# Varying an antibody Fv against a DUF86 domain-containing protein

Target, a DUF86 domain-containing protein from Methanomicrobiales: MSKREVKLYLTDIDDAVSAIQSYTKDMTYEQLLVDRKTREAIILNFVVIGEAIKKIPQEVIDRHPEVPWKEFAGMRDKMVHGYFMISPAIIWETSRHDLAPLADAVKVLLRENA

Starting Fv, numbered sequentially along each chain: VH: EVQLVQSGAEVKKPGASVKVSCKASGYTSKWPLIHWVRQAPGQGLEWIGYIATDDDTPTYRRKFQGRVTMTADTSTSTVYMELSSLRSEDTAVYYCARKGPKIKDAGGFAYWGQGTLVTVSS VL: DVQVTQSPSSLSASVGDRVTITCRSSQSSSGKYILGKPSWYLHKPGKAPQLLIYERSKRTSGVPDRFSGSGSGTDFTLTISSLQPEDFATYYCQQYNFFTRTFGQGTKVEIK

The two are predicted to dock like this:
């Protein structure tokens, strides 16, 4: 896989993370719970993140083991297969607490692959 | 105020299963994550996992994967934790717990059940 | 993969002493690990754990101001500024990472 192809997937992740962070800015959990449109927008961006992660070479993934790459890919699989609706609480916690490591690592990787 | 009330103590033989209940009362419908934590005699607190009651989706610590099952019954505001293939090492007090309402981080269990002693002995 | 280690495992102290308990998180394969802000619990035999500190340094309602939390990165501290008789207990820190939570092994504080 070329460095340019990896850069495109990393950019997709960075854009999707930024979108989720923007959507949840100044929001409370109670507001998210009643805002189906925002929850669906967040879910779409998690699908984008999980799809892009699956395309990144394992050697790139291995440089940032602090990031829960498999867990983000697993969320995408659950959403696509429709086995259950993801709990708004899990969406909230992931959006609020788990995106920072991914965001930071992706920014580092983009600088390194520039 | 949130109260978590657990089922009573259990005595089991090795190889059996146990199912512990945790009934929530008060205003708990908006935060659906119920955690399970245990403490074996002479040991520290050990997180087992949680269930999201609004989609019946569990997450388990890897150590318990394959032996633990968590379920929820929203009609009775009750969650269950079932542990199978019991060993003597599973003897412990089992607690359910929930995050506090003003806590913004993912930790901070402000509400705890009273605990359920599960004893595994021959 | 996160390991949470408390220090010390036990201590003996007198009423009025300043007690400090540390909580350190580690990750076996990287050198850095991004964690949530820790919580601290007090646990006495026969009772449920009691949340003392959440989000690193915030006291739960009703918790005396002699309890304080501090720290950054992977190293965090619970301080009891003037130990009281009711403070003998086992103390646990709790970290979280993504979908998991991890308790430290505990610190037993015994009153002399």
């Amino acid at each position: 896989m070329s460095k340019r192809e990896v850069k495109l997937y990393l950019t997709d992740i960075d854009d999707a993370v930024s979108a989720i962070q923007s959507y949840t800015k100044d929001m409370t959990y109670e507001q998210l719970l009643v805002d189906r449109k925002t929850r669906e927008a967040i879910i779409l961006n998690f699908v984008v993140i999980g799809e892009a992660i699956k395309k990144i070479p394992q050697e790139v993934i291995d440089r940032h083991p602090e990031v829960p790459w498999k867990e983000f890919a697993g969320m995408r699989d659950k959403m696509v297969h429709g086995y259950f609706m993801i709990s708004p609480a899990i969406i909230w916690e992931t959006s609020r607490h788990d995106l920072a490591p991914l965001a930071d690592a992706v920014k580092v990787l983009l600088r390194e692959n520039a | 105020e949130v109260q978590l009330v657990q089922s009573g103590a259990e005595v089991k033989k090795p190889g059996a299963s146990v199912k512990v209940s945790c009934k929530a009362s008060g205003y708990t419908s908006k935060w659906p994550l119920i955690h399970w934590v245990r403490q074996a005699p002479g040991q520290g607190l050990e997180w087992i996992g949680y269930i999201a009651t609004d989609d019946d989706t569990p997450t388990y610590r890897r150590k318990f994967q394959g032996r633990v099952t968590m379920t929820a019954d929203t009609s009775t505001s009750t969650v269950y934790m079932e542990l199978s293939s019991l060993r003597s090492e599973d003897t412990a007090v089992y607690y359910c717990a929930r995050k506090g309402p003003k806590i913004k981080d993912a930790g901070g269990f402000a509400y705890w059940g009273q605990g359920t002693l599960v004893t595994v002995s021959s | 993969d996160v390991q949470v280690t408390q220090s010390p495992s036990s201590l003996s102290a007198s009423v009025g002493d300043r007690v400090t308990i540390t909580c350190r998180s580690s990750q076996s394969s990287s050198g850095k690990y991004i964690l949530g802000k820790p919580s601290w619990y007090l646990h006495k035999p026969g009772k449920a754990p009691q949340l003392l500190i959440y989000e690193r340094s915030k006291r739960t309602s009703g918790v005396p101001d002699r309890f304080s939390g501090s720290g950054s990165g992977t190293d965090f501290t619970l301080t009891i500024s003037s130990l009281q008789p009711e403070d003998f207990a086992t103390y646990y820190c709790q970290q979280y990472n993504f979908f998991t939570r991890t308790f430290g092994q505990g610190t037993k504080v015994e009153i002399k």

All structures and binding changes here are computational predictions, and none has been confirmed by measurement.

## 1. Position H:31

Does W to S at position H:31 compromise recognition of the target? (H: and L: mark the binder's heavy and light chains; target residues have no prefix.)

Prediction: Yes, recognition is compromised. In CDR-H1, the tryptophan rests against Y29, A89, W92 and E93. The variant cannot be placed reliably, so the loss of that broad ring surface is only a likely explanation.

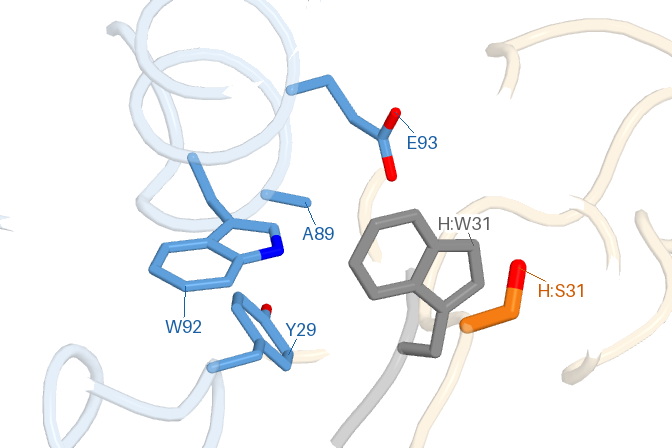
W to S at position H:31 beside Y29, A89, W92 and E93, with the old side chain gray, the new one orange and target residues blue. In every panel, a dashed line is a polar contact in that particular model; the discussion ignores those that don't recur across predictions.

## 2. Position H:30

Up, down or flat: where does K to W at position H:30 send binding?

Prediction: Down. The lysine lies against target L33, and its backbone hydrogen-bonds to Y29. Tryptophan may be too bulky here, but there is no trustworthy model of this complex to check.

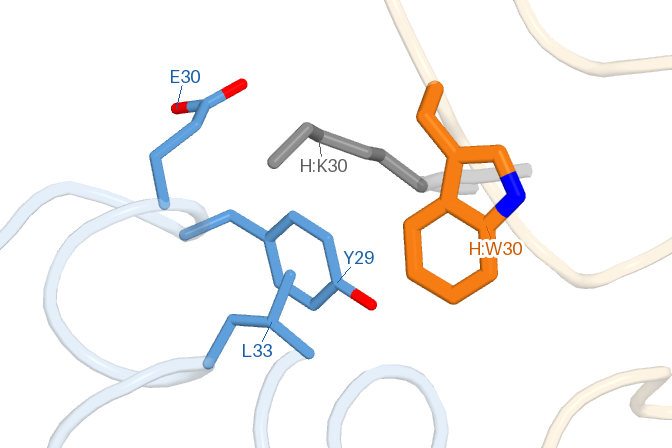
K to W at position H:30, with target Y29, E30 and L33.

## 3. Position H:105

Does D to M at position H:105 leave binding better or worse?

Prediction: Worse. This CDR-H3 aspartate only grazes H97, and the variant's placement is uncertain, so the contacts do not explain the loss.

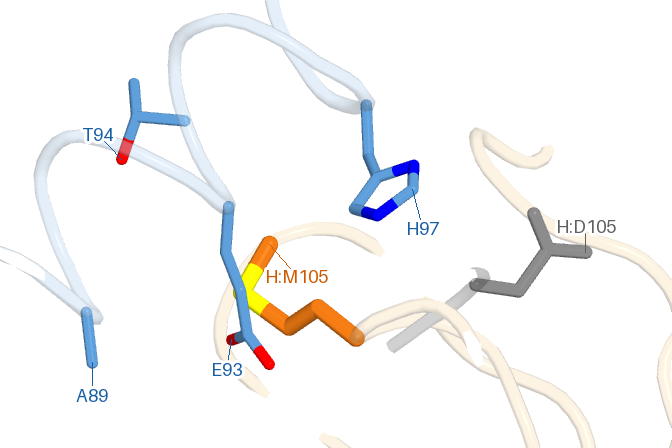
D to M at position H:105, overlaid on the earlier pose, with A89, E93, T94 and H97.

## 4. Position H:107

Would G to I at position H:107 disrupt binding?

Prediction: No, it enhances binding. Glycine makes no lasting contact, whereas isoleucine gives CDR-H3 a nonpolar surface against H97. Salt bridges also form from H:K99 to E93 and from H:D105 to R96. These gains appear to outweigh lost contacts with I90 and M75 and a lost hydrogen bond to D98. The mutation is carried forward.

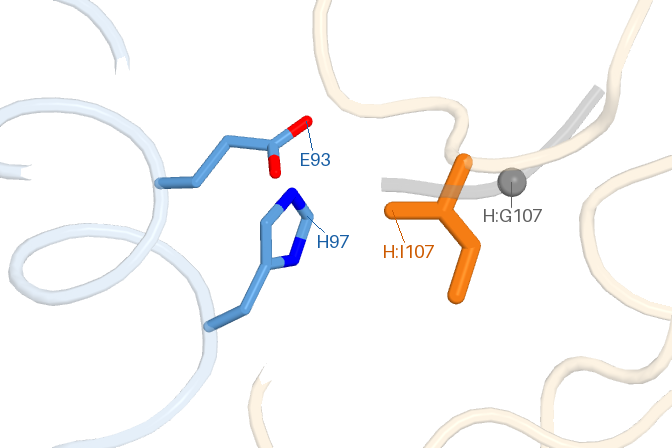
G to I at position H:107, with E93 and H97.

## 5. Position H:31

With W to F at position H:31, does the variant bind more tightly than the best design so far?

Prediction: No, binding is weaker. Phenylalanine reaches the same four residues as tryptophan, while H:D55 loses touch with I86. The smaller ring probably covers the patch less fully.

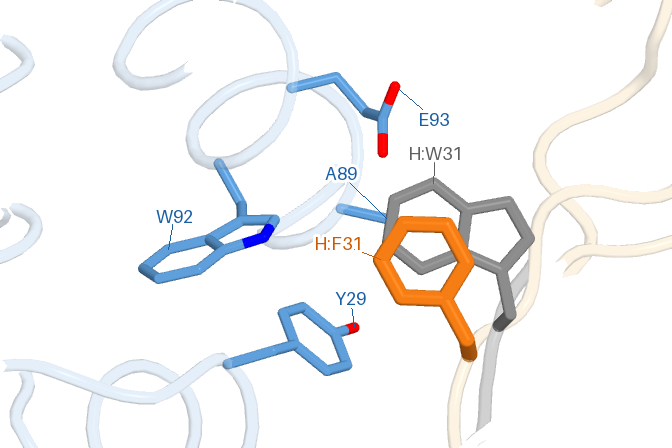
W to F at position H:31, with Y29, A89, W92 and E93.

## 6. Position H:55

How would you characterise the outcome of D to N at position H:55?

Prediction: Improved binding. This CDR-H2 residue stays against I86 and S87, but its hydrogen bond moves from the backbone of S87 to that of M85. Unlike aspartate, asparagine can donate to a backbone carbonyl, which may suit this target loop. H:L33 and H:Y50 also gain contact with I90, and L:F99 with M75, although the bridge to R96 goes. The mutation is kept.

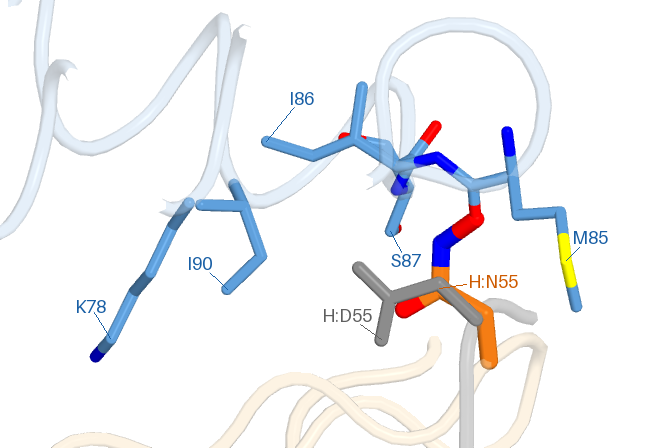
D to N at position H:55, with M85, I86, S87 and I90.

## 7. Position H:31

In this updated design, does W to S at position H:31 compromise recognition?

Prediction: Yes, severely. A backbone hydrogen bond to Y29 replaces all of tryptophan's packing, and H:L33 parts from I90. One polar link seems a poor substitute for a large ring.

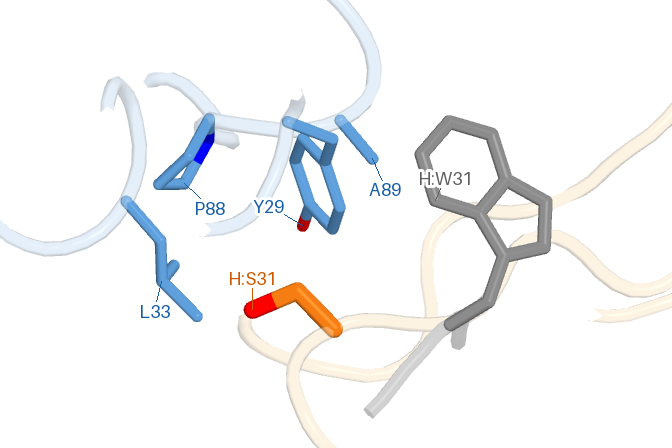
W to S at position H:31, the old binder overlaid on the new pose, with target Y29, L33, P88 and A89.

## 8. Position L:101

Is binding up, down or flat after R to K at position L:101?

Prediction: Down. This CDR-L3 arginine bridges to both E93 and D98, while lysine only brushes D98. The charge is unchanged, so arginine's reach and forked tip may matter. Elsewhere, polar links to R96, H97 and D98 appear, but contacts with I90 and F72 are lost.

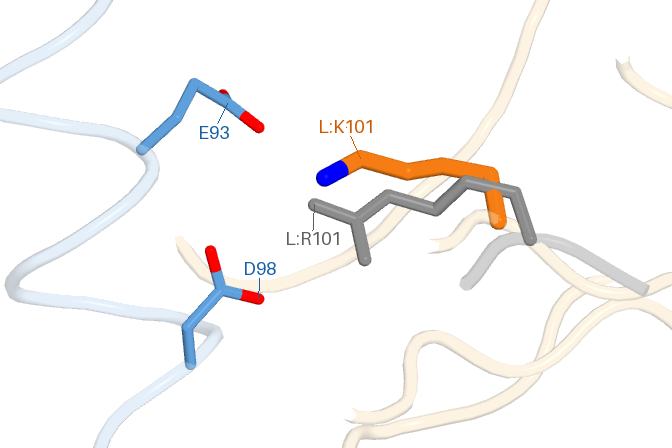
R to K at position L:101, with E93 and D98.

## 9. Position L:97

Does N to F at position L:97 bind better or worse than the best design so far?

Prediction: Far better. Asparagine hardly reaches P101, whereas phenylalanine settles against P68. Aromatic rings pair well with proline, which plausibly drives the gain. Neighbouring L:Y96 adds packing and a hydrogen bond with D98, and the bridge to R96 returns, though L:F99 leaves M75. The mutation is carried forward.

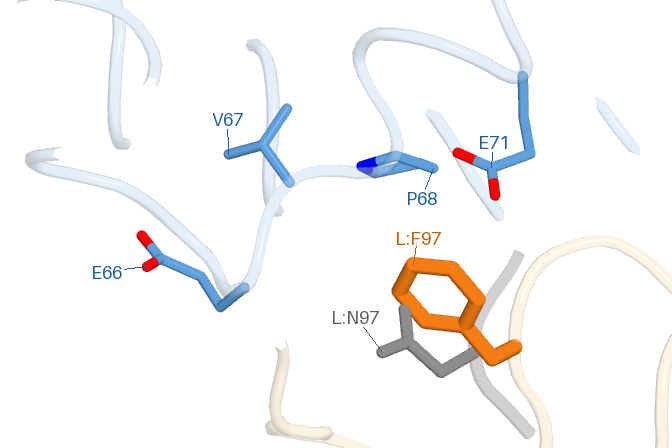
N to F at position L:97, the old binder overlaid on the new pose, with E66, V67, P68 and E71.

## 10. Position L:98

Would F to M at position L:98 disrupt binding?

Prediction: Yes, binding is disrupted. Phenylalanine nestles among P68, E71, F72, M75, T94 and D98. Methionine misses M75 and T94, and L:F99 trades E93 and T94 for M75. A flexible chain probably fills this site less well than a flat ring.

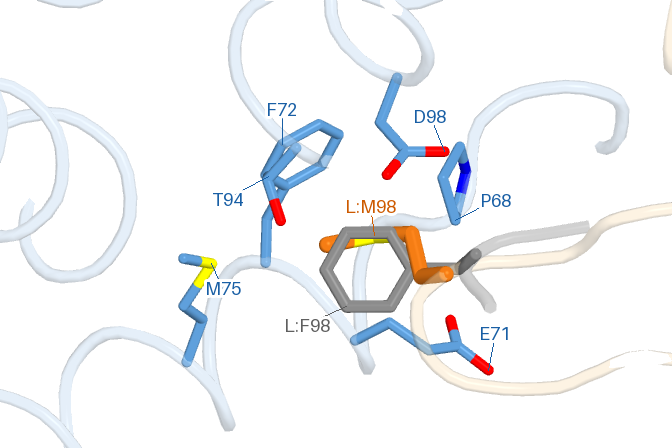
F to M at position L:98, with P68, E71, F72, M75, T94 and D98.

## 11. Position H:103

Does I to F at position H:103 tighten binding?

Prediction: No, binding is essentially unchanged. In CDR-H3, both residues lean on Y29. Phenylalanine adds contact with E30 and a backbone hydrogen bond to W92, without evident benefit, so isoleucine stays.

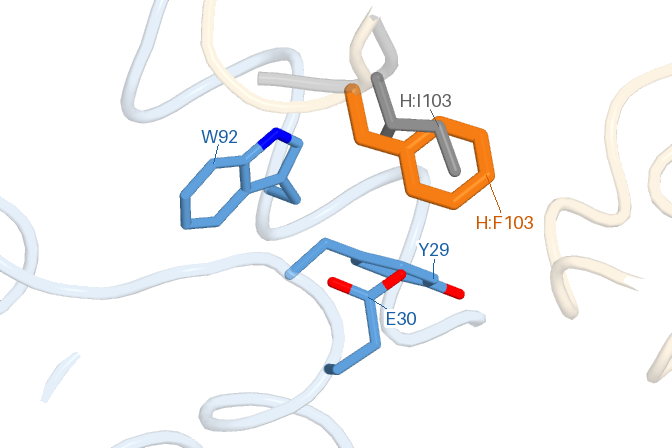
I to F at position H:103, with Y29, E30 and W92.

## 12. Position L:35

What is the binding outcome of L to N at position L:35?

Prediction: About unchanged. The CDR-L1 leucine lies against E66, while asparagine merely skims H97. A nonpolar contact with glutamate may be worth little. The mutation is not kept.

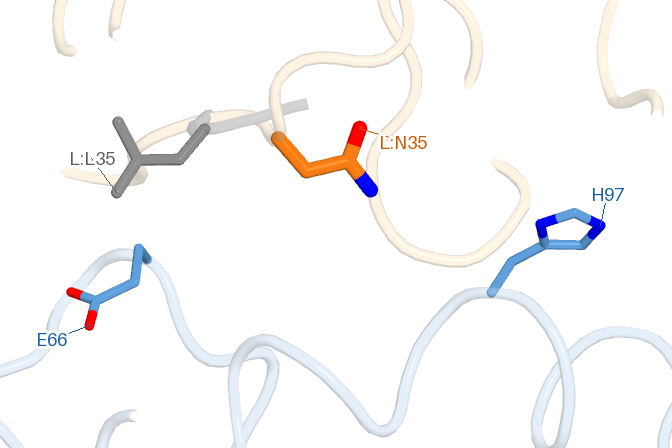
L to N at position L:35, with E66 and H97.

## 13. Position L:101

With L:F97 now present, does R to K at position L:101 compromise recognition?

Prediction: Yes, greatly. Here arginine scarcely meets E93, and lysine actually forms a salt bridge with it. However, the binder shifts: the light chain gains contacts with E66, P101 and M75, while H:I103 leaves Y29 and H:I107 leaves H97. Both lysine variants lose packing elsewhere, suggesting that arginine supports the wider fit.

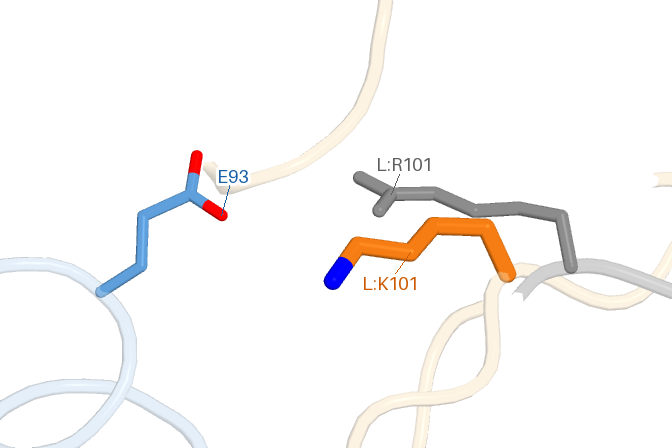
R to K at position L:101, with E93.

## 14. Position L:32

Up, down or flat: how does K to L at position L:32 affect binding?

Prediction: Down. The CDR-L1 lysine forms a salt bridge with E71, whereas uncharged leucine only grazes P65. Losing the charge pair is the likely cost, though H:I103 also slips off Y29.

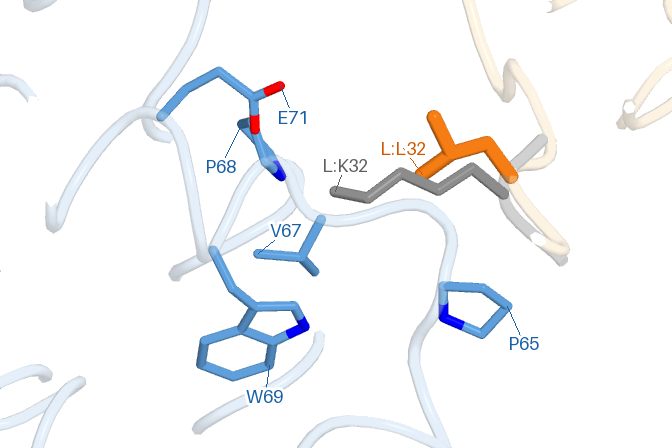
K to L at position L:32, with P65, P68 and E71.

## 15. Position H:107

Is binding better or worse with I to M at position H:107?

Prediction: Worse. Methionine keeps the contact with H97 and extends to E93, but H:K99 loses its bridge to E93 and L:F98 leaves T94. The longer chain may intrude on the charge pair.

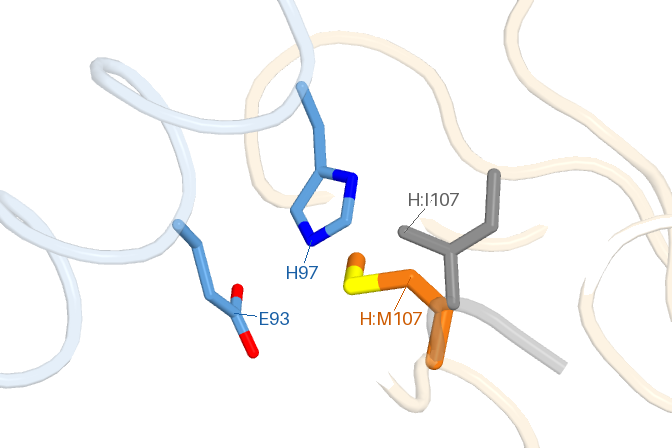
I to M at position H:107, with E93 and H97.

## 16. Position H:31

Would W to V at position H:31 disrupt binding?

Prediction: Yes, badly. Valine holds none of tryptophan's four contacts. Nearby binder residues pick up Y29 and E93, while other contacts with S87, Y29 and M75 disappear. Nonpolar character without size is apparently not enough.

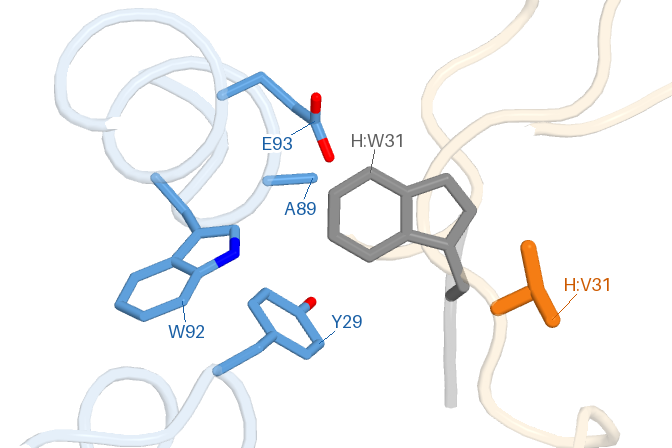
W to V at position H:31, with Y29, A89, W92 and E93.

## 17. Position H:106

Does A to H at position H:106 give tighter binding than the best design so far?

Prediction: No, binding is much the same. Either residue makes only glancing contact with E93 and H97, so this CDR-H3 side chain probably contributes little. Alanine stays.

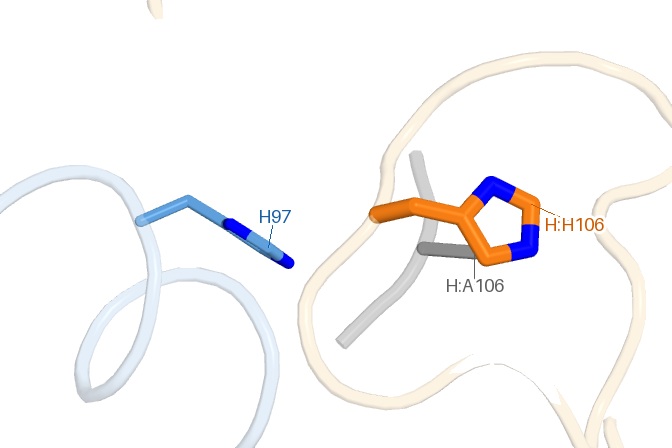
A to H at position H:106, with H97.

## What this target wants from a binder

The best design is variant 9, combining G to I at position H:107, D to N at position H:55 and N to F at position L:97. It is predicted to bind far better than the start, with a confidently modelled interface.

Final sequence: VH: EVQLVQSGAEVKKPGASVKVSCKASGYTSKWPLIHWVRQAPGQGLEWIGYIATDNDTPTYRRKFQGRVTMTADTSTSTVYMELSSLRSEDTAVYYCARKGPKIKDAIGFAYWGQGTLVTVSS VL: DVQVTQSPSSLSASVGDRVTITCRSSQSSSGKYILGKPSWYLHKPGKAPQLLIYERSKRTSGVPDRFSGSGSGTDFTLTISSLQPEDFATYYCQQYFFFTRTFGQGTKVEIK

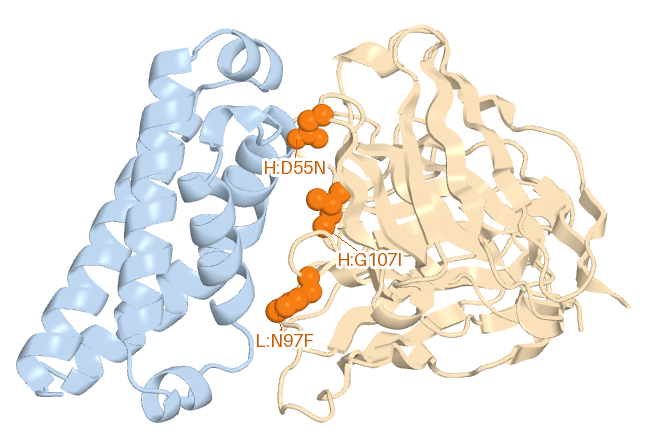
The final complex, with the target pale blue, the binder pale orange and side chains that differ from the start as orange spheres.

The predictions favor aromatic rings on two patches: tryptophan at H:31 against Y29, A89, W92 and E93, and phenylalanines at L:97 and L:98 around P68. They also favor isoleucine at H:107 against H97, asparagine at H:55 by the M85 backbone, lysine at L:32 opposite E71, and arginine at L:101 near E93.

They argue against shrinking H:31, placing tryptophan at H:30, removing the charge at L:32, using lysine at L:101, or putting methionine at H:105, H:107 or L:98. Positions H:103, H:106 and L:35 each tolerate the one replacement tried, with no predicted gain.